Shaping a nanobody against a DUF3781 domain

The target was a DUF3781 domain-containing protein from the Terrabacteria group, and the sequence used may represent a single domain of it. The site consisted of a helical stretch and the loop following it.

Target sequence: MKKLIENLDKLHTTELGKIRILRNLEIENTDVVGYCKTIIKDPLSTITEKGKNFYISKADITLTVNKHSYTIITAHKKK

Starting nanobody sequence: DVQLQASGGGSVQAGGSLRLSCVASQNLSSDYVLGWYRQVPGSQRERVALILDKVTEYAGSVEGRFTISRDNAKNSIYLQMNNLKPEDSAVYYCRAIDKRSYWGQGTQVTVSS

Residues are numbered sequentially along each chain, not by an antibody convention. The target helix presented hydrophobic Leu16, Ile19 and Leu22 among charged Glu15, Lys18 and Arg23, and the loop supplied Ile27, Glu28, Asn29 and Thr30. Every residue numbered above 30 in this account belongs to the binder. All structures were predicted, and every statement about binding rests on computation from them, not on measurement. Each design was made from the best one so far, called the incumbent, and compared with it.

The first design carried I51W/V55F/R100D/S101E. In the binder's CDR2, Val55 had rested against target Leu16 and Ile51 had grazed Ile19, while Arg100 and Ser101 in CDR3 had only brushed the target loop. The set was predicted to weaken binding greatly, and the starting sequence remained the incumbent. No reliable complex emerged. The aromatic rings may have crowded the helix, or the new acids may have repelled target Glu28.

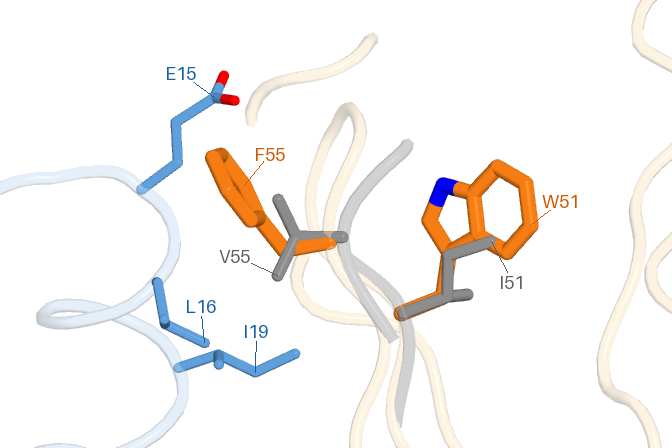
V55F and I51W are laid onto the earlier pose beside target Glu15, Leu16 and Ile19, with old side chains gray, new ones orange and target residues blue. The close-ups each come from a single predicted structure, whose polar contacts are dashed; the text counts only contacts that most of the models share.

The replacement E57D shortened a CDR2 glutamate that had lain against target Ile19 and Arg23 and formed a salt bridge with the latter. It was predicted to strengthen binding and became the incumbent. Asp57 gave up the Ile19 contact but kept the bridge, and binder Ser101 now pressed against target Glu28. The shorter acid may have preserved the charge pair while letting the binder settle more favorably against the loop.

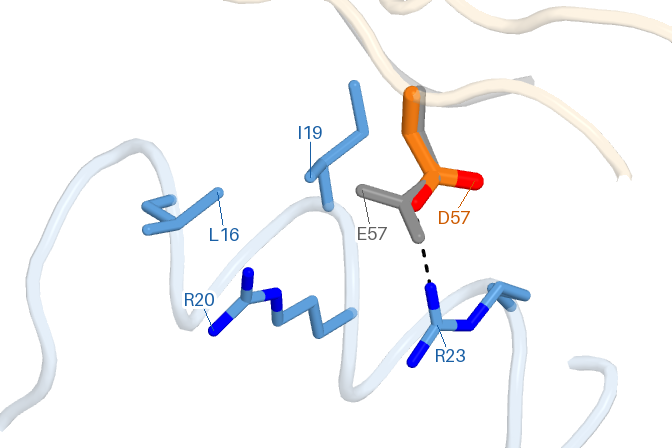
E57D is shown with target Leu16, Ile19, Arg20 and Arg23.

In D57E/R100I, the partner of target Arg23 returned to glutamate, and isoleucine replaced the arginine at the fringe of Glu28 and Asn29. Predicted binding weakened, so neither replacement was kept. The binder could not be placed with confidence. Undoing the preceding gain probably contributed, although the faint contacts of Arg100 revealed little about its share.

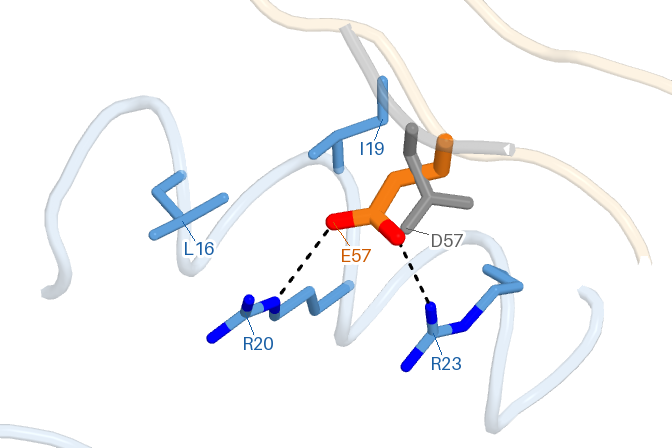
D57E appears beside target Leu16, Ile19, Arg20 and Arg23.

The design L50I/L52T/I97M/S101R reached across the site. Binder Leu50 had met target Ile19, Leu52 had met Glu15 and Lys18, Ile97 had leaned on Leu22, Asn29 and Thr30, and Ser101 had hydrogen-bonded to Glu28. Binding was predicted to weaken sharply, and the incumbent stood. There was no dependable model to inspect, but reshaping several packing residues while putting a long arginine in place of a close-fitting serine plausibly spoiled the fit.

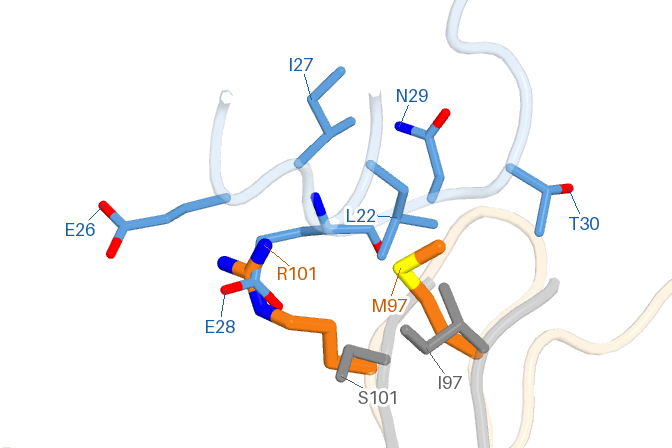
I97M and S101R are superimposed on the earlier pose with target Leu22, Glu26, Ile27, Glu28, Asn29 and Thr30.

D57M/R95L put hydrophobic side chains where binder Asp57 had paired with target Arg23 and binder Arg95 with target Glu28. The pair was predicted to weaken binding and was dropped. The nanobody adopted a different orientation, with Met57 against Lys18, Ile19 and Leu22 and Leu95 lacking any consistent partner. This suggested that the salt bridges helped set the orientation, since complementary charges are more selective about their partners than hydrophobic surfaces are.

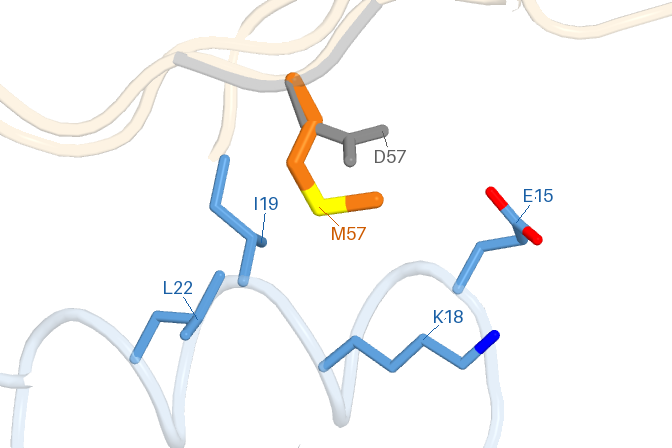
D57M is shown with target Glu15, Lys18, Ile19 and Leu22, the old binder laid onto the new pose.

D98P altered a CDR3 residue that had hydrogen-bonded to target Thr30, in part from main chain to main chain. This replacement alone was predicted to weaken binding severely and was not retained. The complex became uncertain. Proline lacks an amide hydrogen and restricts backbone angles, so it probably disrupted the pairing with the target loop.

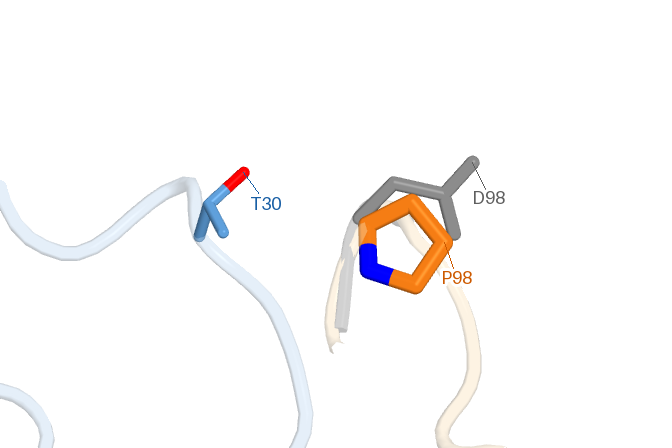
D98P is drawn next to target Thr30.

V33I added a methyl group to a CDR1 residue that had touched target Leu22 and Thr30. Predicted binding strengthened, and Ile33 joined Asp57 in the incumbent. The isoleucine kept those contacts and also reached Lys18 and Ile19. Binder Leu52 and Val55 closed onto Ile19 as well, although Ser101 lost its packing against Glu28. Fuller coverage of the helix's hydrophobic face was the likely benefit.

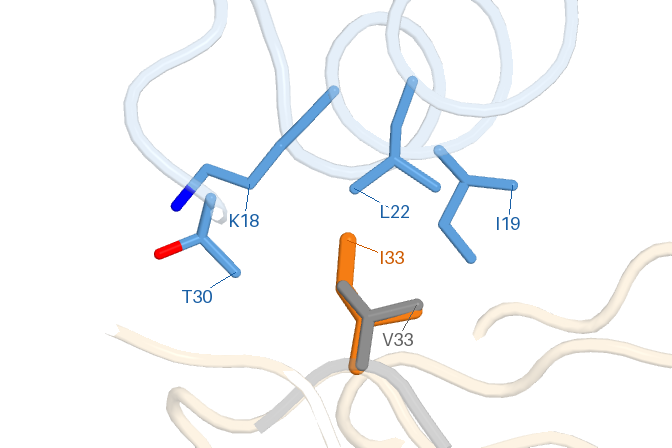
V33I is shown among target Lys18, Ile19, Leu22 and Thr30.

Next came V55H/D98P/K99G/R100G. Binder Val55 had covered target Leu16 and Ile19, Asp98 had paired with Thr30, and Lys99 and Arg100 had skirted the loop. A large weakening of binding was predicted, leaving the incumbent in place. No trustworthy arrangement was found. Proline at 98 had already been damaging alone and could have sufficed, so little could be inferred about the histidine or the glycines.

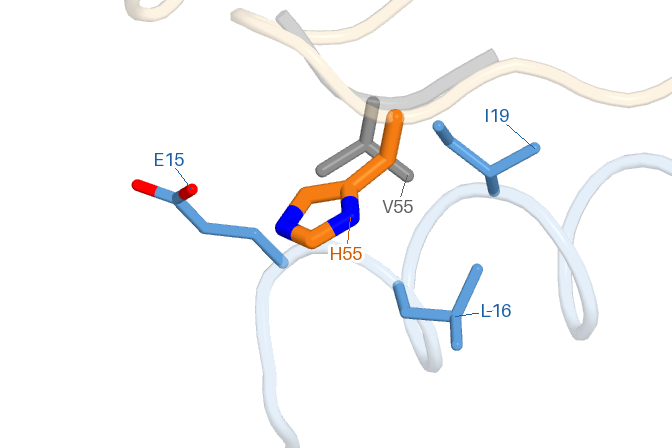
V55H appears with target Glu15, Leu16 and Ile19.

D53N/R95N neutralized binder Asp53, which had sat near the similarly charged target Glu15, and Arg95, the salt-bridge partner of Glu28. Together they were predicted to weaken binding greatly and were set aside. The binder's position was unresolved. Loss of the bridge was a plausible cause, but this design could not separate the two replacements.

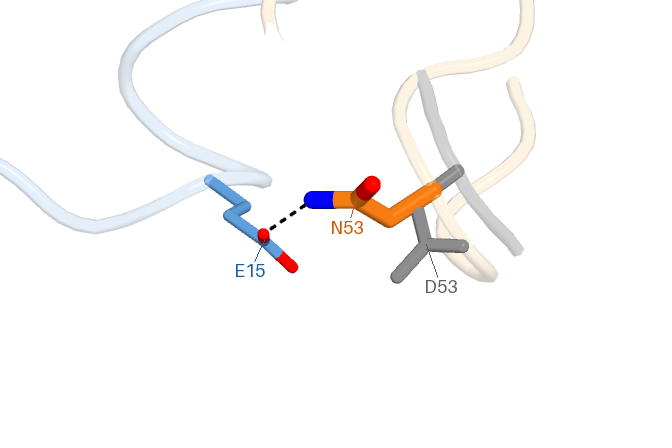
D53N is drawn beside target Glu15.

K99S shortened a CDR3 lysine that had made only glancing contact with target Asn29. It was predicted to weaken binding, and the incumbent kept its lysine. Ser99 lay just as lightly against Asn29 and Thr30, so the contacts did not explain the loss.

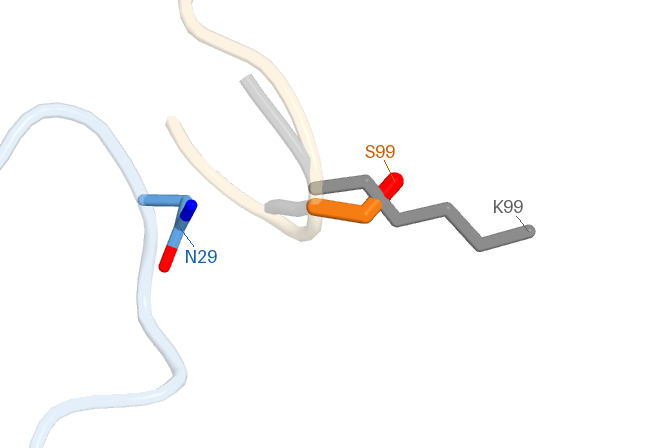
K99S is shown near target Asn29.

The design D53G/V55I/D57E/K99I changed the binder's acid near target Glu15, its valine on Leu16 and Ile19, its aspartate that by now met both Ile19 and Arg23, and its lysine near Asn29. Predicted binding was far weaker, and the design was discarded. Without a credible complex, the cause stayed open. Glutamate had already been less favorable at 57, and glycine may have loosened CDR2.

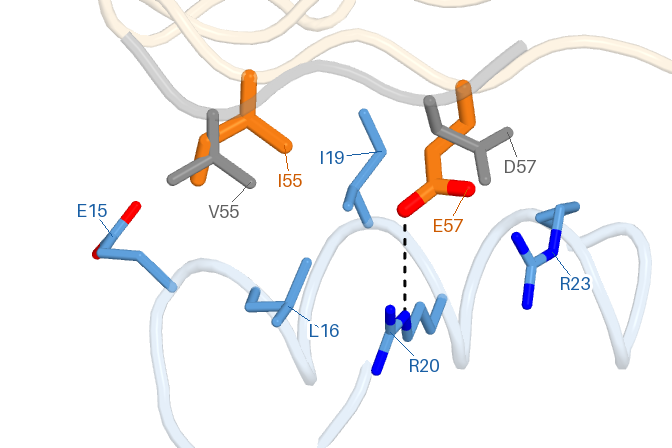
D57E and V55I appear with target Glu15, Leu16, Ile19, Arg20 and Arg23.

D98A removed the carboxylate from the binder residue paired with target Thr30. Predicted binding was essentially unchanged, and the incumbent was retained. Ala98 made the same backbone hydrogen bonds as aspartate. Set beside the proline result, this implied that the position worked through its main chain and did not need an acid.

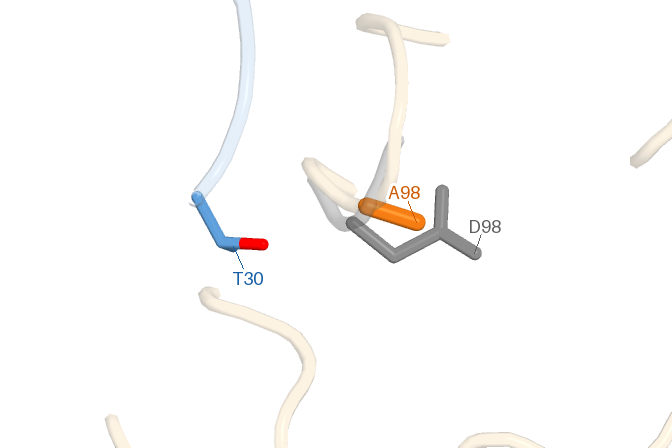
D98A is shown beside target Thr30.

D53I exchanged the binder acid near target Glu15 for a branched hydrophobic residue. The replacement was predicted to weaken binding and was not adopted. The nanobody shifted to another orientation, in which Ile53 met target Arg23. Removing a like charge was apparently not enough, perhaps because isoleucine was a poor neighbor for a carboxylate.

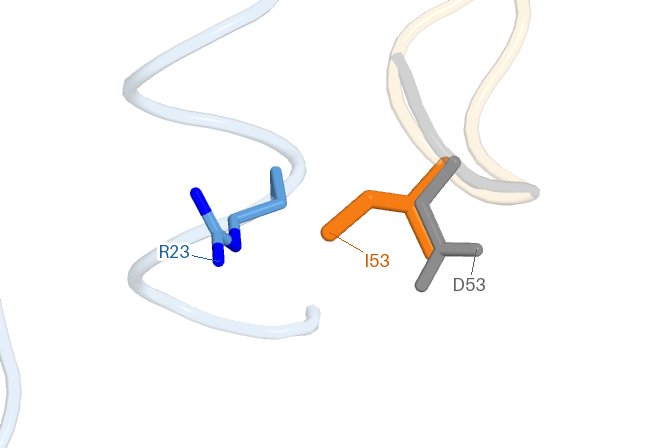
D53I is drawn with target Arg23, the old binder laid onto the new pose.

In L50P/D57H/I97V/S101D, the outgoing residues had all engaged the target: Leu50 at Ile19, Asp57 at Ile19 and Arg23, Ile97 at Leu22, Asn29 and Thr30, and Ser101 at Glu28. The combination was predicted to weaken binding severely, and the incumbent held. No well-defined complex resulted. Backbone strain from proline, loss of the Arg23 bridge and a new acid facing Glu28 were all possible causes.

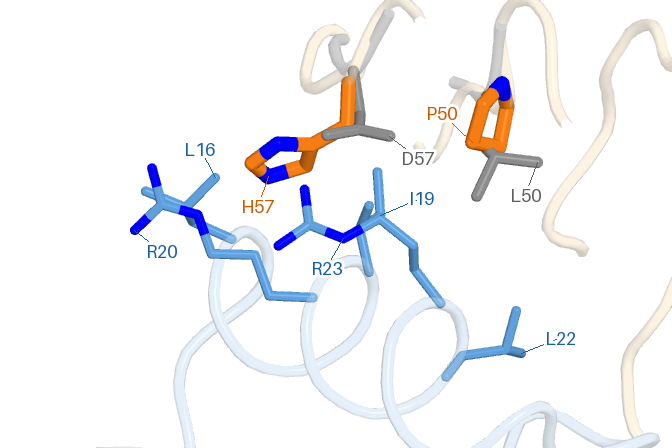
D57H and L50P are laid onto the earlier pose with target Leu16, Ile19, Arg20, Leu22 and Arg23.

D53P/R100T replaced the binder's aspartate near target Glu15 and its arginine bordering Glu28 and Asn29. Modelled binding weakened greatly, so both were rejected. The placement of the nanobody was unreliable. Neither old residue had made a strong contact, which pointed tentatively to an effect on loop shape, such as proline distorting CDR2.

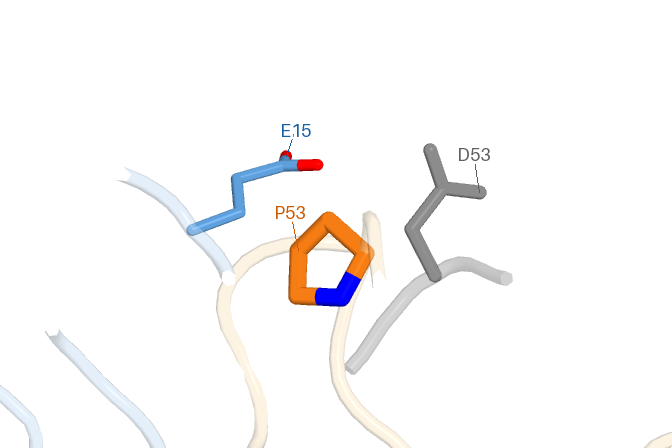
D53P is superimposed on the earlier pose beside target Glu15.

L52T/D53E shrank the binder leucine that had spanned target Glu15, Lys18 and Ile19 and lengthened the acid near Glu15. It was predicted to weaken binding and did not displace the incumbent. Thr52 reached only Ile19, Glu53 found no lasting partner, and binder Ile33 lost touch with Leu22. Reduced packing along the helix probably accounted for the decline, though neither replacement was tested alone.

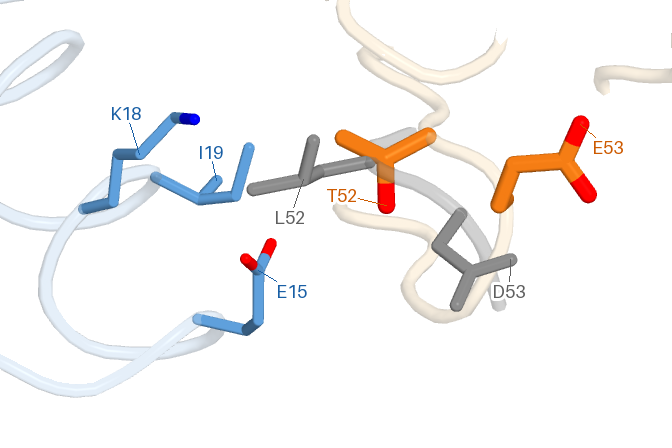
L52T and D53E are shown with target Glu15, Lys18 and Ile19.

The next design combined I33V/D53N/I97V/D98A. Binder Ile33 had contacted target Lys18, Ile19, Leu22 and Thr30, Asp53 had faced Glu15, Ile97 had met Leu22, Asn29 and Thr30, and Asp98 had paired with Thr30. The set was predicted to strengthen binding, and all four replacements entered the incumbent. Asn53 hydrogen-bonded to Glu15, Val97 and Ala98 preserved their predecessors' contacts, and Val33 retained only Leu22. Binder Asp31 gained a backbone hydrogen bond to Lys18, and Arg95 bonded to the main chain of Ile27.

Turning a repulsion into a hydrogen bond at 53 was an attractive explanation, because asparagine keeps nearly the shape of aspartate while offering a donor. No design isolated it, however. D53N and I97V had both appeared in much weaker predicted combinations, which showed how little a group's result may say about each member.

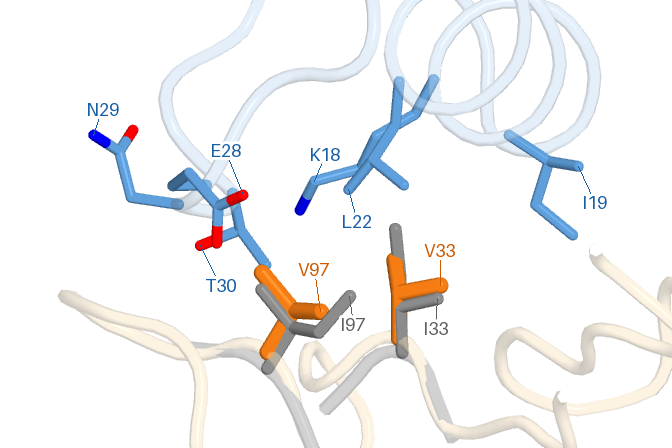
I97V and I33V appear among target Lys18, Ile19, Leu22, Glu28, Asn29 and Thr30.

D31S/L52P/D57V/R95I changed the binder residue newly bonded to target Lys18, the leucine lying across the helix, and the salt-bridge partners of Arg23 and Glu28. Binding was predicted to weaken sharply, and none was carried forward. The model gave no convincing placement. Removing both bridges had been unfavorable before, and proline at 52 probably cost packing as well.

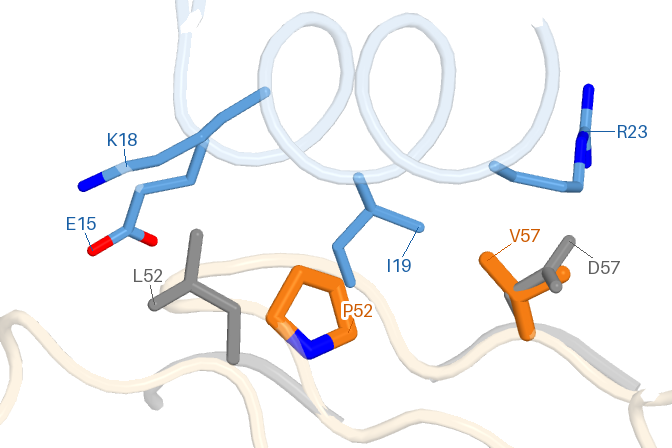
L52P and D57V are laid onto the earlier pose with target Glu15, Lys18, Ile19 and Arg23.

Y32W/K99S involved peripheral binder residues, Tyr32 having grazed target Thr30 and Lys99 having grazed Asn29. The pair was predicted to strengthen binding and became the incumbent. Both new side chains remained marginal. Elsewhere, binder Asp31 gained a backbone hydrogen bond to Thr30 and Asn53 packed against Glu15, while Val97 lost its Thr30 contact and Ala98 kept only its main-chain pairing there. Since K99S alone had been unfavorable in an earlier background, tryptophan may have helped by adjusting CDR1, but its direct contacts offered no explanation.

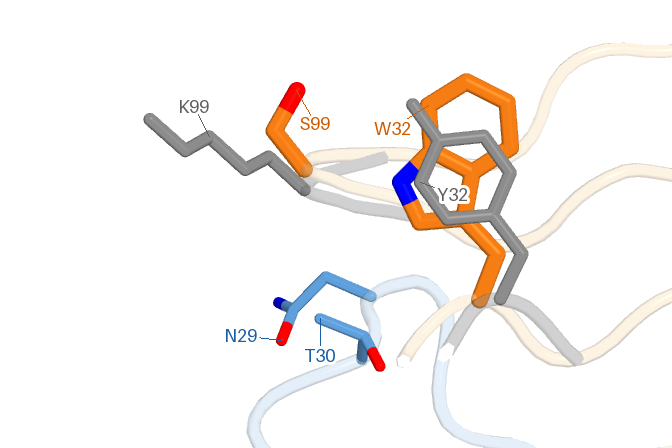
K99S and Y32W are shown with target Asn29 and Thr30.

This design was the best overall. It differed from the start by Y32W/D53N/E57D/I97V/D98A/K99S, position 33 having returned to valine. Its interface was modelled with confidence, and it was predicted to bind far more strongly than the starting nanobody.

Final sequence: DVQLQASGGGSVQAGGSLRLSCVASQNLSSDWVLGWYRQVPGSQRERVALILNKVTDYAGSVEGRFTISRDNAKNSIYLQMNNLKPEDSAVYYCRAVASRSYWGQGTQVTVSS

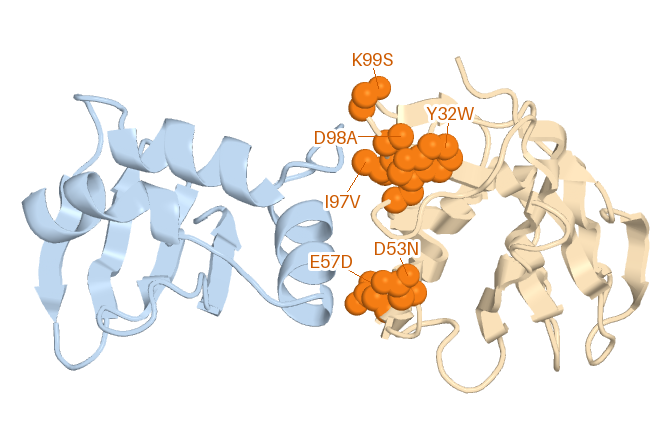
The whole final complex is shown with the target pale blue, the binder pale orange and the side chains that differ from the start as orange spheres.

Against this target, the predictions favored an aliphatic center flanked by matched polar groups. Binder Val33, Leu50, Leu52, Val55 and Val97 covered the helix around target Leu16, Ile19 and Leu22, and isoleucine also served at 33 and 97. Around them, the preferred residues were a short acid at 57 for target Arg23, arginine at 95 and a small hydrogen-bonding serine at 101 for Glu28, and probably a neutral amide at 53 for Glu15. Position 98 needed a backbone free to pair with Thr30, which either alanine or aspartate supplied, and Asp31 added backbone hydrogen bonds to Lys18 and Thr30. The predictions disfavored proline at 98 and isoleucine at 53. On the less direct evidence of combined replacements, they also argued against removing the salt bridges, shrinking Leu52, putting proline in CDR2 or placing acids opposite target Glu28.